Designing a minibinder against bacterial acylphosphatase

The target is a bacterial acylphosphatase, a small enzyme that hydrolyses acyl phosphates. The site combines exposed hydrophobic loops, nearby polar groups and a helix bearing both positive and negative charge.

Target sequence: MTRSYHCVVTGKVQGVFFRAWVNDQAVALNLNGWVRNLNDGKIEVLLQGDEAKVAEMRTRLLVGPPLSQVADLKCEWMDYDTEHKGFEIR

Starting 70-residue minibinder: QNHHLTKQQREQQIINQLDDLAAVKLAKFKRDNREELKGREASDTKVPIVMKFYITSQAENDALFEEKLQ

Here is the predicted structure of the unmutated complex.
């Protein structure tokens, strides 16, 4: 049973390379999970891995890639989730 | 025939496709510029080639987005 960190990113965050950037950052931090665009213009990120690296990833998500504008970041730990063996863009 | 998609759904599909391509572009950029980056993150905008990469790639994707809408 694996803990996951679930985040929803709000702002100018789609169409600005955000998913590609998240994938690159997560791989660099050795985090597993996924990122996807939501139909309401937000981005959803799921992170699994070392808690210190997850915290670093949260800090990076507040900034985003250069052309993004992150207005809000809402994250929470989930007690039950499927283990992910890599990071993927959905 | 994709007439079953709303305009908003079609635009979202195109955005998702271009974001998928962006991951390939970023990986290539990192490989081609490994020495100049020297362990710095590919998102470090203080590195001029990083900022140029994002600006240029955004312009390319904006043009492709318009082309796919037609």
């Amino acid at each position: 049973m694996t803990r996951s960190y679930h985040c929803v990113v709000t702002g100018k965050v789609q169409g600005v390379f955000f998913r590609a950037w998240v994938n690159d950052q997560a791989v660099a931090l050795n985090l597993n999970g996924w990122v996807r665009n939501l139909n309401d213009g937000k981005i959803e990120v799921l992170l699994q891995g070392d808690e210190a690296k997850v915290a670093e990833m949260r800090t990076r998500l507040l900034v985003g890639p250069p052309l993004s504008q992150v207005a809000d970041l809402k994250c929470e730990w989930m007690d039950y989730d499927t283990e992910h063996k890599g990071f993927e863009i959905r | 025939q994709n007439h079953h998609l709303t305009k908003q759904q079609r635009e979202q599909q195109i955005i998702n496709q271009l974001d998928d391509l962006a991951a390939v572009k970023l990986a290539k950029f990192k490989r081609d510029n490994r020495e100049e980056l020297k362990g710095r993150e590919a998102s470090d905008t203080k590195v001029p080639i990083v900022m140029k990469f994002y600006i240029t790639s955004q312009a390319e994707n904006d043009a492709l987005f318009e082309e796919k809408l037609q």

All structures and binding effects described here come from computation, not experiment. Substitutions are always in the binder, and each variant is built on and compared with the running best.

Gln8 to Asn, in helix 1, leaves computed binding about the same. Glutamine only grazes target Asn39, and the shorter amide has no steady partner, suggesting that this contact matters little. The starting design remains the running best.

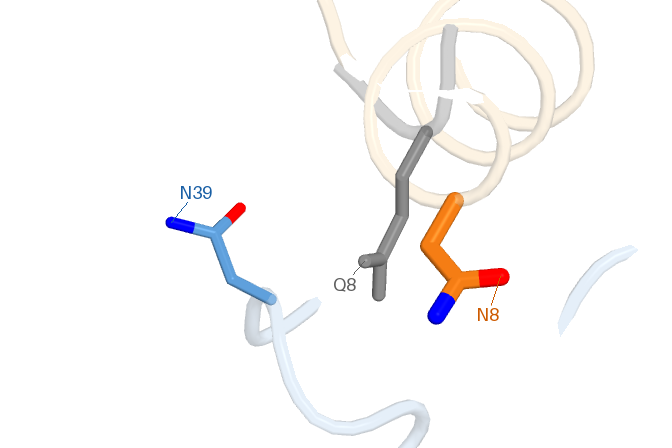
Gln8 to Asn near target Asn39, with the old side chain gray, the new one orange and target residues blue. In every panel, a dashed line is a polar contact in that particular model; only those that persist from model to model count as bonds in the text.

Ala42 to Met in the loop, with Tyr54 to Gly in helix 2, ranks far lower and is dropped. Alanine only brushes target Asp24, but the tyrosine lies against target Phe17 and Pro66. The variant cannot be placed reliably. Losing the ring is a plausible cause, though the methionine may contribute.

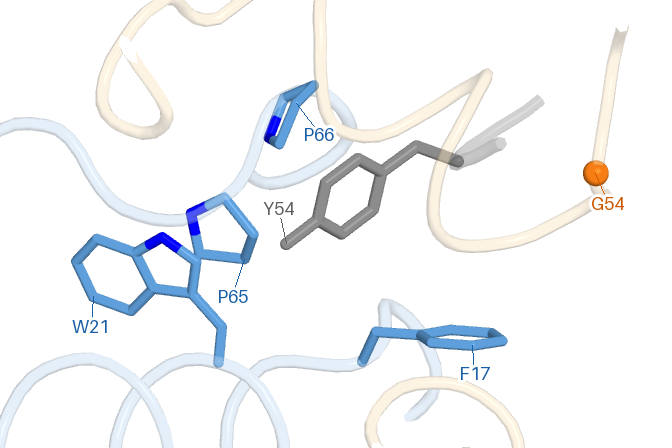
Tyr54 to Gly, overlaid on the earlier pose, with target Phe17, Trp21, Pro65 and Pro66.

With Asp19 to Glu and Ala22 to Met in helix 1, plus Gln58 to His in helix 2, computed binding goes down sharply, and the variant is discarded. Originally, binder Asp19 forms a salt bridge with target Arg19 and a hydrogen bond with target Asn37, while the alanine meets target Phe17. The glutamine bonds to the target's Gly15 backbone and rests on its Val16 and Leu67. No dependable pose emerges, perhaps because these close fits tolerate little change in shape.

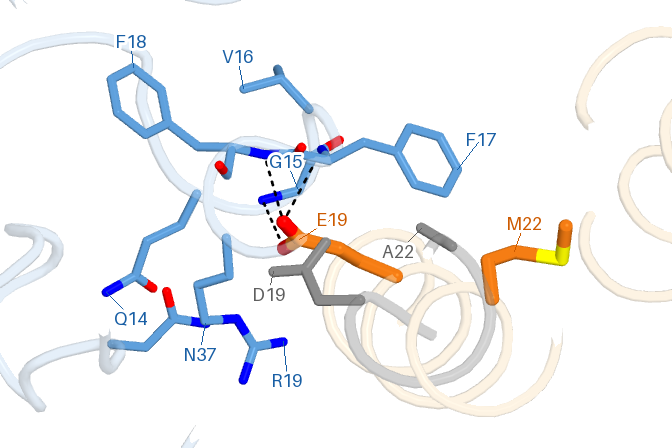
Asp19 to Glu and Ala22 to Met, with target Gly15, Phe17, Arg19 and Asn37.

Ile15 to Phe, Asp19 to Ile and Leu26 to Ser, all in helix 1, make the design far less likely to bind, by the model, and are not kept. The original isoleucine touches target Gln14, and the leucine covers target Ala20 and Asp24. The new pose is uncertain, but isoleucine at 19 cannot reproduce aspartate's polar bonds, and serine offers little nonpolar surface.

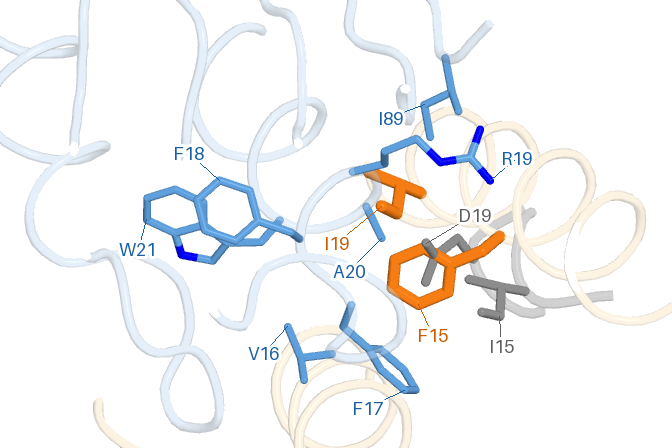
Asp19 to Ile and Ile15 to Phe, overlaid on the earlier pose, with target Phe17, Arg19 and Ala20.

Ile15 to Lys in helix 1, with Glu41 to Asp in the loop, ranks about level, so the running best stands. Lysine only skims target Gln14. Position 41 trades a salt bridge with target Arg60 for a hydrogen bond to target Gln25, near the like charge of target Asp24. Binder Ser43 gains a hydrogen bond to target Trp21, while binder Met51 leaves target Pro66. Gains and losses may cancel.

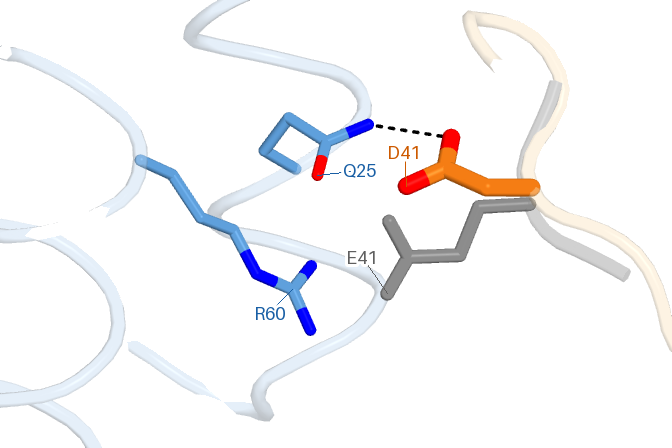
Glu41 to Asp, with target Gln25 and Arg60.

Asn16 to Lys, Asp19 to Asn and Leu26 to Arg, along helix 1, send computed binding far down and are set aside. The original residues at 16 and 19 both engage target Arg19 and Asn37. The variant has no trustworthy pose. Removing an acid and adding positive charge near the target's arginine could be responsible.

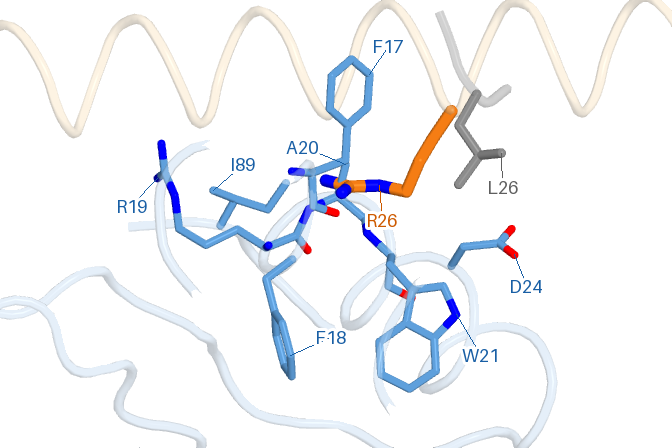
Leu26 to Arg, overlaid on the earlier pose, with target Ala20, Trp21 and Asp24.

A variant with Asp20 to Asn in helix 1 and Tyr54 to Ala in helix 2 ranks much lower and is dropped. It removes both a charge that pairs with target Arg19 and the ring that covers target Phe17 and Pro66. The model settles on no clear arrangement, and either loss could explain that.

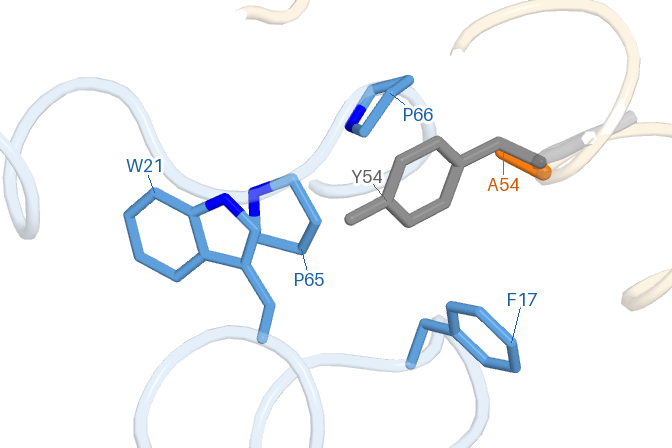
Tyr54 to Ala, with target Phe17, Trp21, Pro65 and Pro66.

With Arg40 to Asp and Ser43 to Leu, both in the loop, computed binding goes up, and this becomes the running best. Arginine has no steady contact, and aspartate just reaches target Ala28. Where serine rests on target Trp21, leucine makes backbone hydrogen bonds with target Asp24 and Gln25. Binder Ala42 now meets that glutamine too, while binder Glu41 loses its salt bridge and binder Lys30 its packing on target Asp24. The loop seems to reseat favorably, though neither substitution can take sole credit.

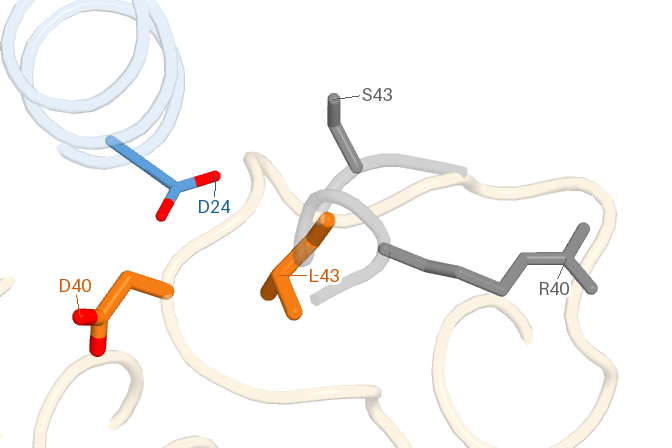
Ser43 to Leu and Arg40 to Asp near target Asp24, with the old binder overlaid on the new pose.

Glu35 to Lys in helix 1, Val47 to His in the loop and Ser57 to Gly in helix 2 together rank higher and are carried forward. Positions 35 and 47 have no steady target contact before or after, and glycine touches target Phe17 less than serine does. Binder Leu43 now nestles against target Asp24, Gln25 and Ala28, giving up its backbone bond with the aspartate, and binder Ala42 leaves the glutamine. That repacking may help, but the substituted residues' own contacts do not explain the gain.

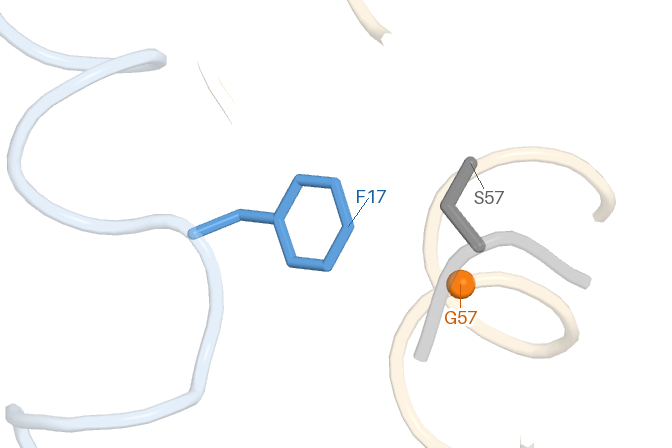
Ser57 to Gly beside target Phe17.

Asn61 to Leu, in helix 2, makes the design far more likely to bind, by the model, and joins the running best. Asparagine at this stage only brushes target Gly15 and Phe17, whereas leucine packs against the phenylalanine. A hydrophobic side chain probably suits that ring better than an amide does. The gain comes despite lost contacts from binder Asn16, Leu26 and Tyr54 to target Arg19, Asp24 and Pro65, respectively.

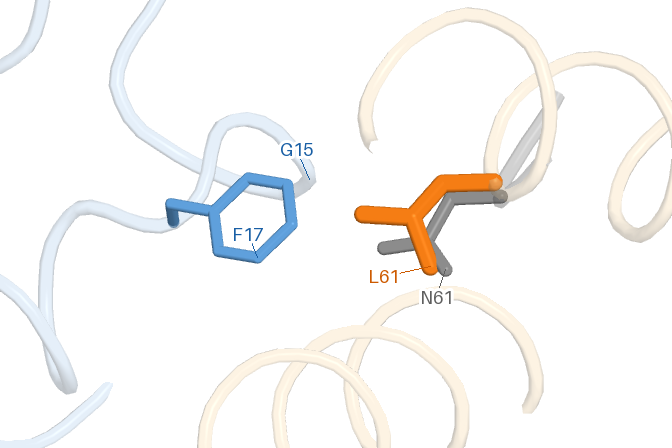
Asn61 to Leu, with target Gly15 and Phe17.

Asp40 to Asn, in the loop, hardly moves the ranking and is not adopted. Neither residue holds a steady target contact, so the negative charge here appears dispensable.

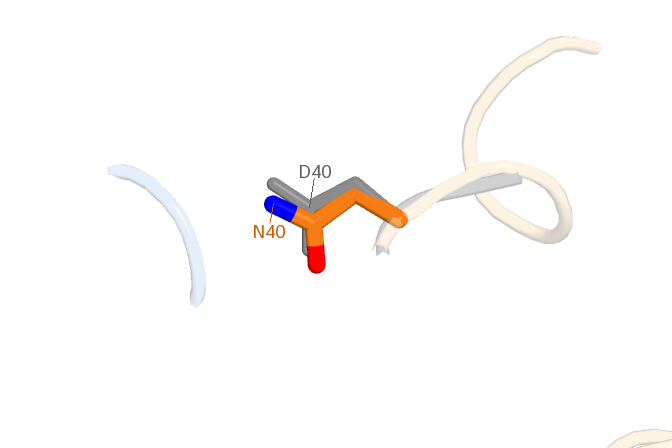
Asp40 to Asn, with no target residue close enough to draw.

After Ala23 to Val, in helix 1, computed binding is essentially unchanged, and alanine stays. Valine fits against target Ala20 and Ile89, which alanine only grazes, and binder Lys25 reaches target Phe17. There seems to be room for the extra bulk but little reward for it.

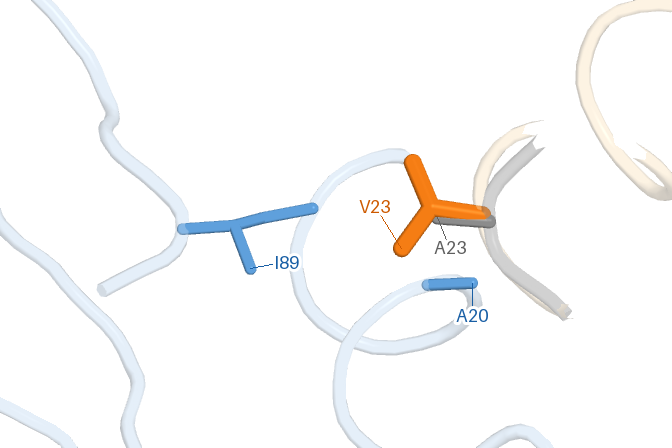
Ala23 to Val, with target Ala20 and Ile89.

Asn16 to Gln in helix 1, Asp40 to Asn in the loop and Ile55 to Leu in helix 2 rank alongside the running best without replacing it. Glutamine preserves the hydrogen bond to target Asn37, the new asparagine skims target Ala28, and leucine sits more fully on target Leu67. Among other shifts, binder Leu43 regains a backbone bond but loses packing on target Gln25 and Ala28. These conservative changes may simply balance out.

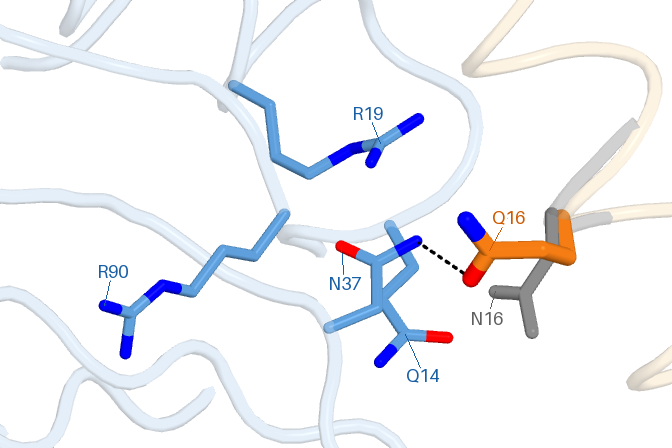
Asn16 to Gln, with target Gln14, Arg19, Asn37 and Arg90.

Asn16 to Arg and Leu26 to Arg, both in helix 1, bring computed binding down and are not kept. Position 16 loses its hydrogen bond to target Asn37 and finds no replacement. Arginine at 26 still covers target Ala20 and adds a salt bridge with target Asp24. That new pair apparently cannot offset the losses, which include packing by binder Gln12 and Leu43.

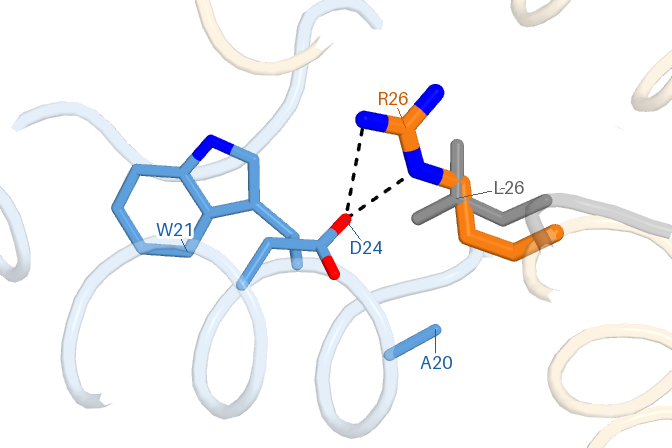
Leu26 to Arg, with target Ala20, Trp21 and Asp24.

Combining Leu26 to Ala in helix 1, Thr45 to Tyr in the loop and Phe53 to Trp in helix 2 gives a far lower rank, so the running best holds. Alanine scarcely reaches target Ala20, which leucine covers. The larger residues at 45 and 53 keep their respective target partners, Pro66 and Phe17, but binder Leu43 loses its backbone bond with target Gln25. Lost packing or awkward bulk may be involved, though the contacts do not single out a cause.

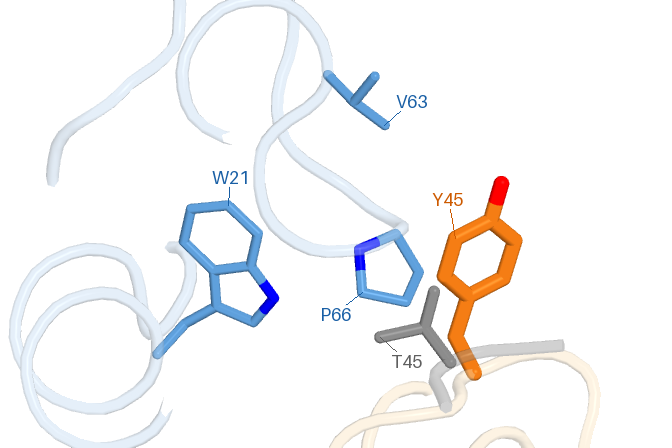
Thr45 to Tyr, with target Trp21, Val63 and Pro66.

With Gln12 to Tyr and Ala22 to Leu in helix 1, the model finds the design much less likely to bind, and neither is retained. Tyrosine exchanges a hydrogen bond to target Gln14 for one to the target's Asn37 backbone and lies along target residues 37 to 39. Leucine at 22 touches target Phe17, as alanine does, but binder Leu61 loses that ring. Crowding may displace a valuable contact even as others form.

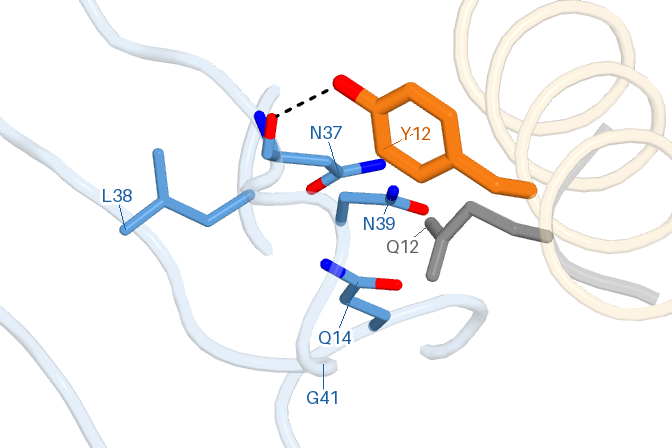
Gln12 to Tyr, with target Gln14, Asn37, Leu38 and Asn39.

The best design overall carries Glu35 to Lys, Arg40 to Asp, Ser43 to Leu, Val47 to His, Ser57 to Gly and Asn61 to Leu. It ranks far higher than the start, and its interface is predicted with confidence.

Final sequence: QNHHLTKQQREQQIINQLDDLAAVKLAKFKRDNRKELKGDEALDTKHPIVMKFYITGQAELDALFEEKLQ

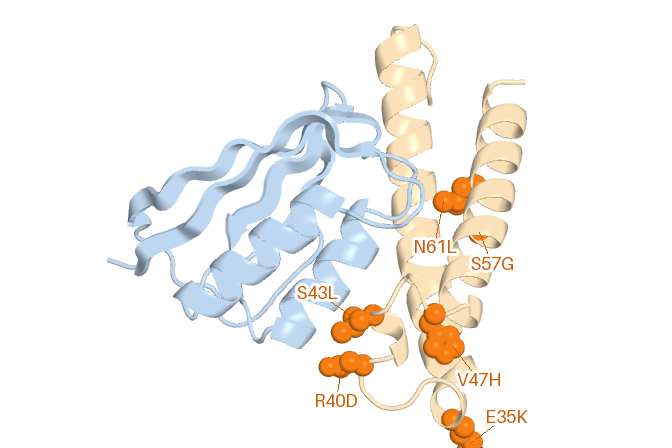
The final complex, with the target pale blue, the binder pale orange and side chains that differ from the start as orange spheres.

The predictions favor a hydrophobic cradle around target Phe17, built from a small Ala22, aromatic Phe53 and Tyr54, and Leu61, the one substitution that gives a large gain alone. Beside it, binder Thr45, Met51 and Tyr54 cover target Pro66, and the amide of binder Gln58 bonds to the target's Gly15 backbone.

Along helix 1, they favor amides at 12 and 16 for target Gln14 and Asn37, aspartate at 19 for target Gly15 and Asn37, and an acid at 20 for target Arg19. Binder Leu26 and Leu43 supply nonpolar surface against the target's helix, where binder Lys30 pairs with target Asp24.

The changes to avoid, all seen only in combination, are stripping the ring from binder position 54, replacing Asp19 or Leu26, enlarging Ala22 and placing a positive charge at 16. An added salt bridge or extra packing does not by itself ensure better predicted binding.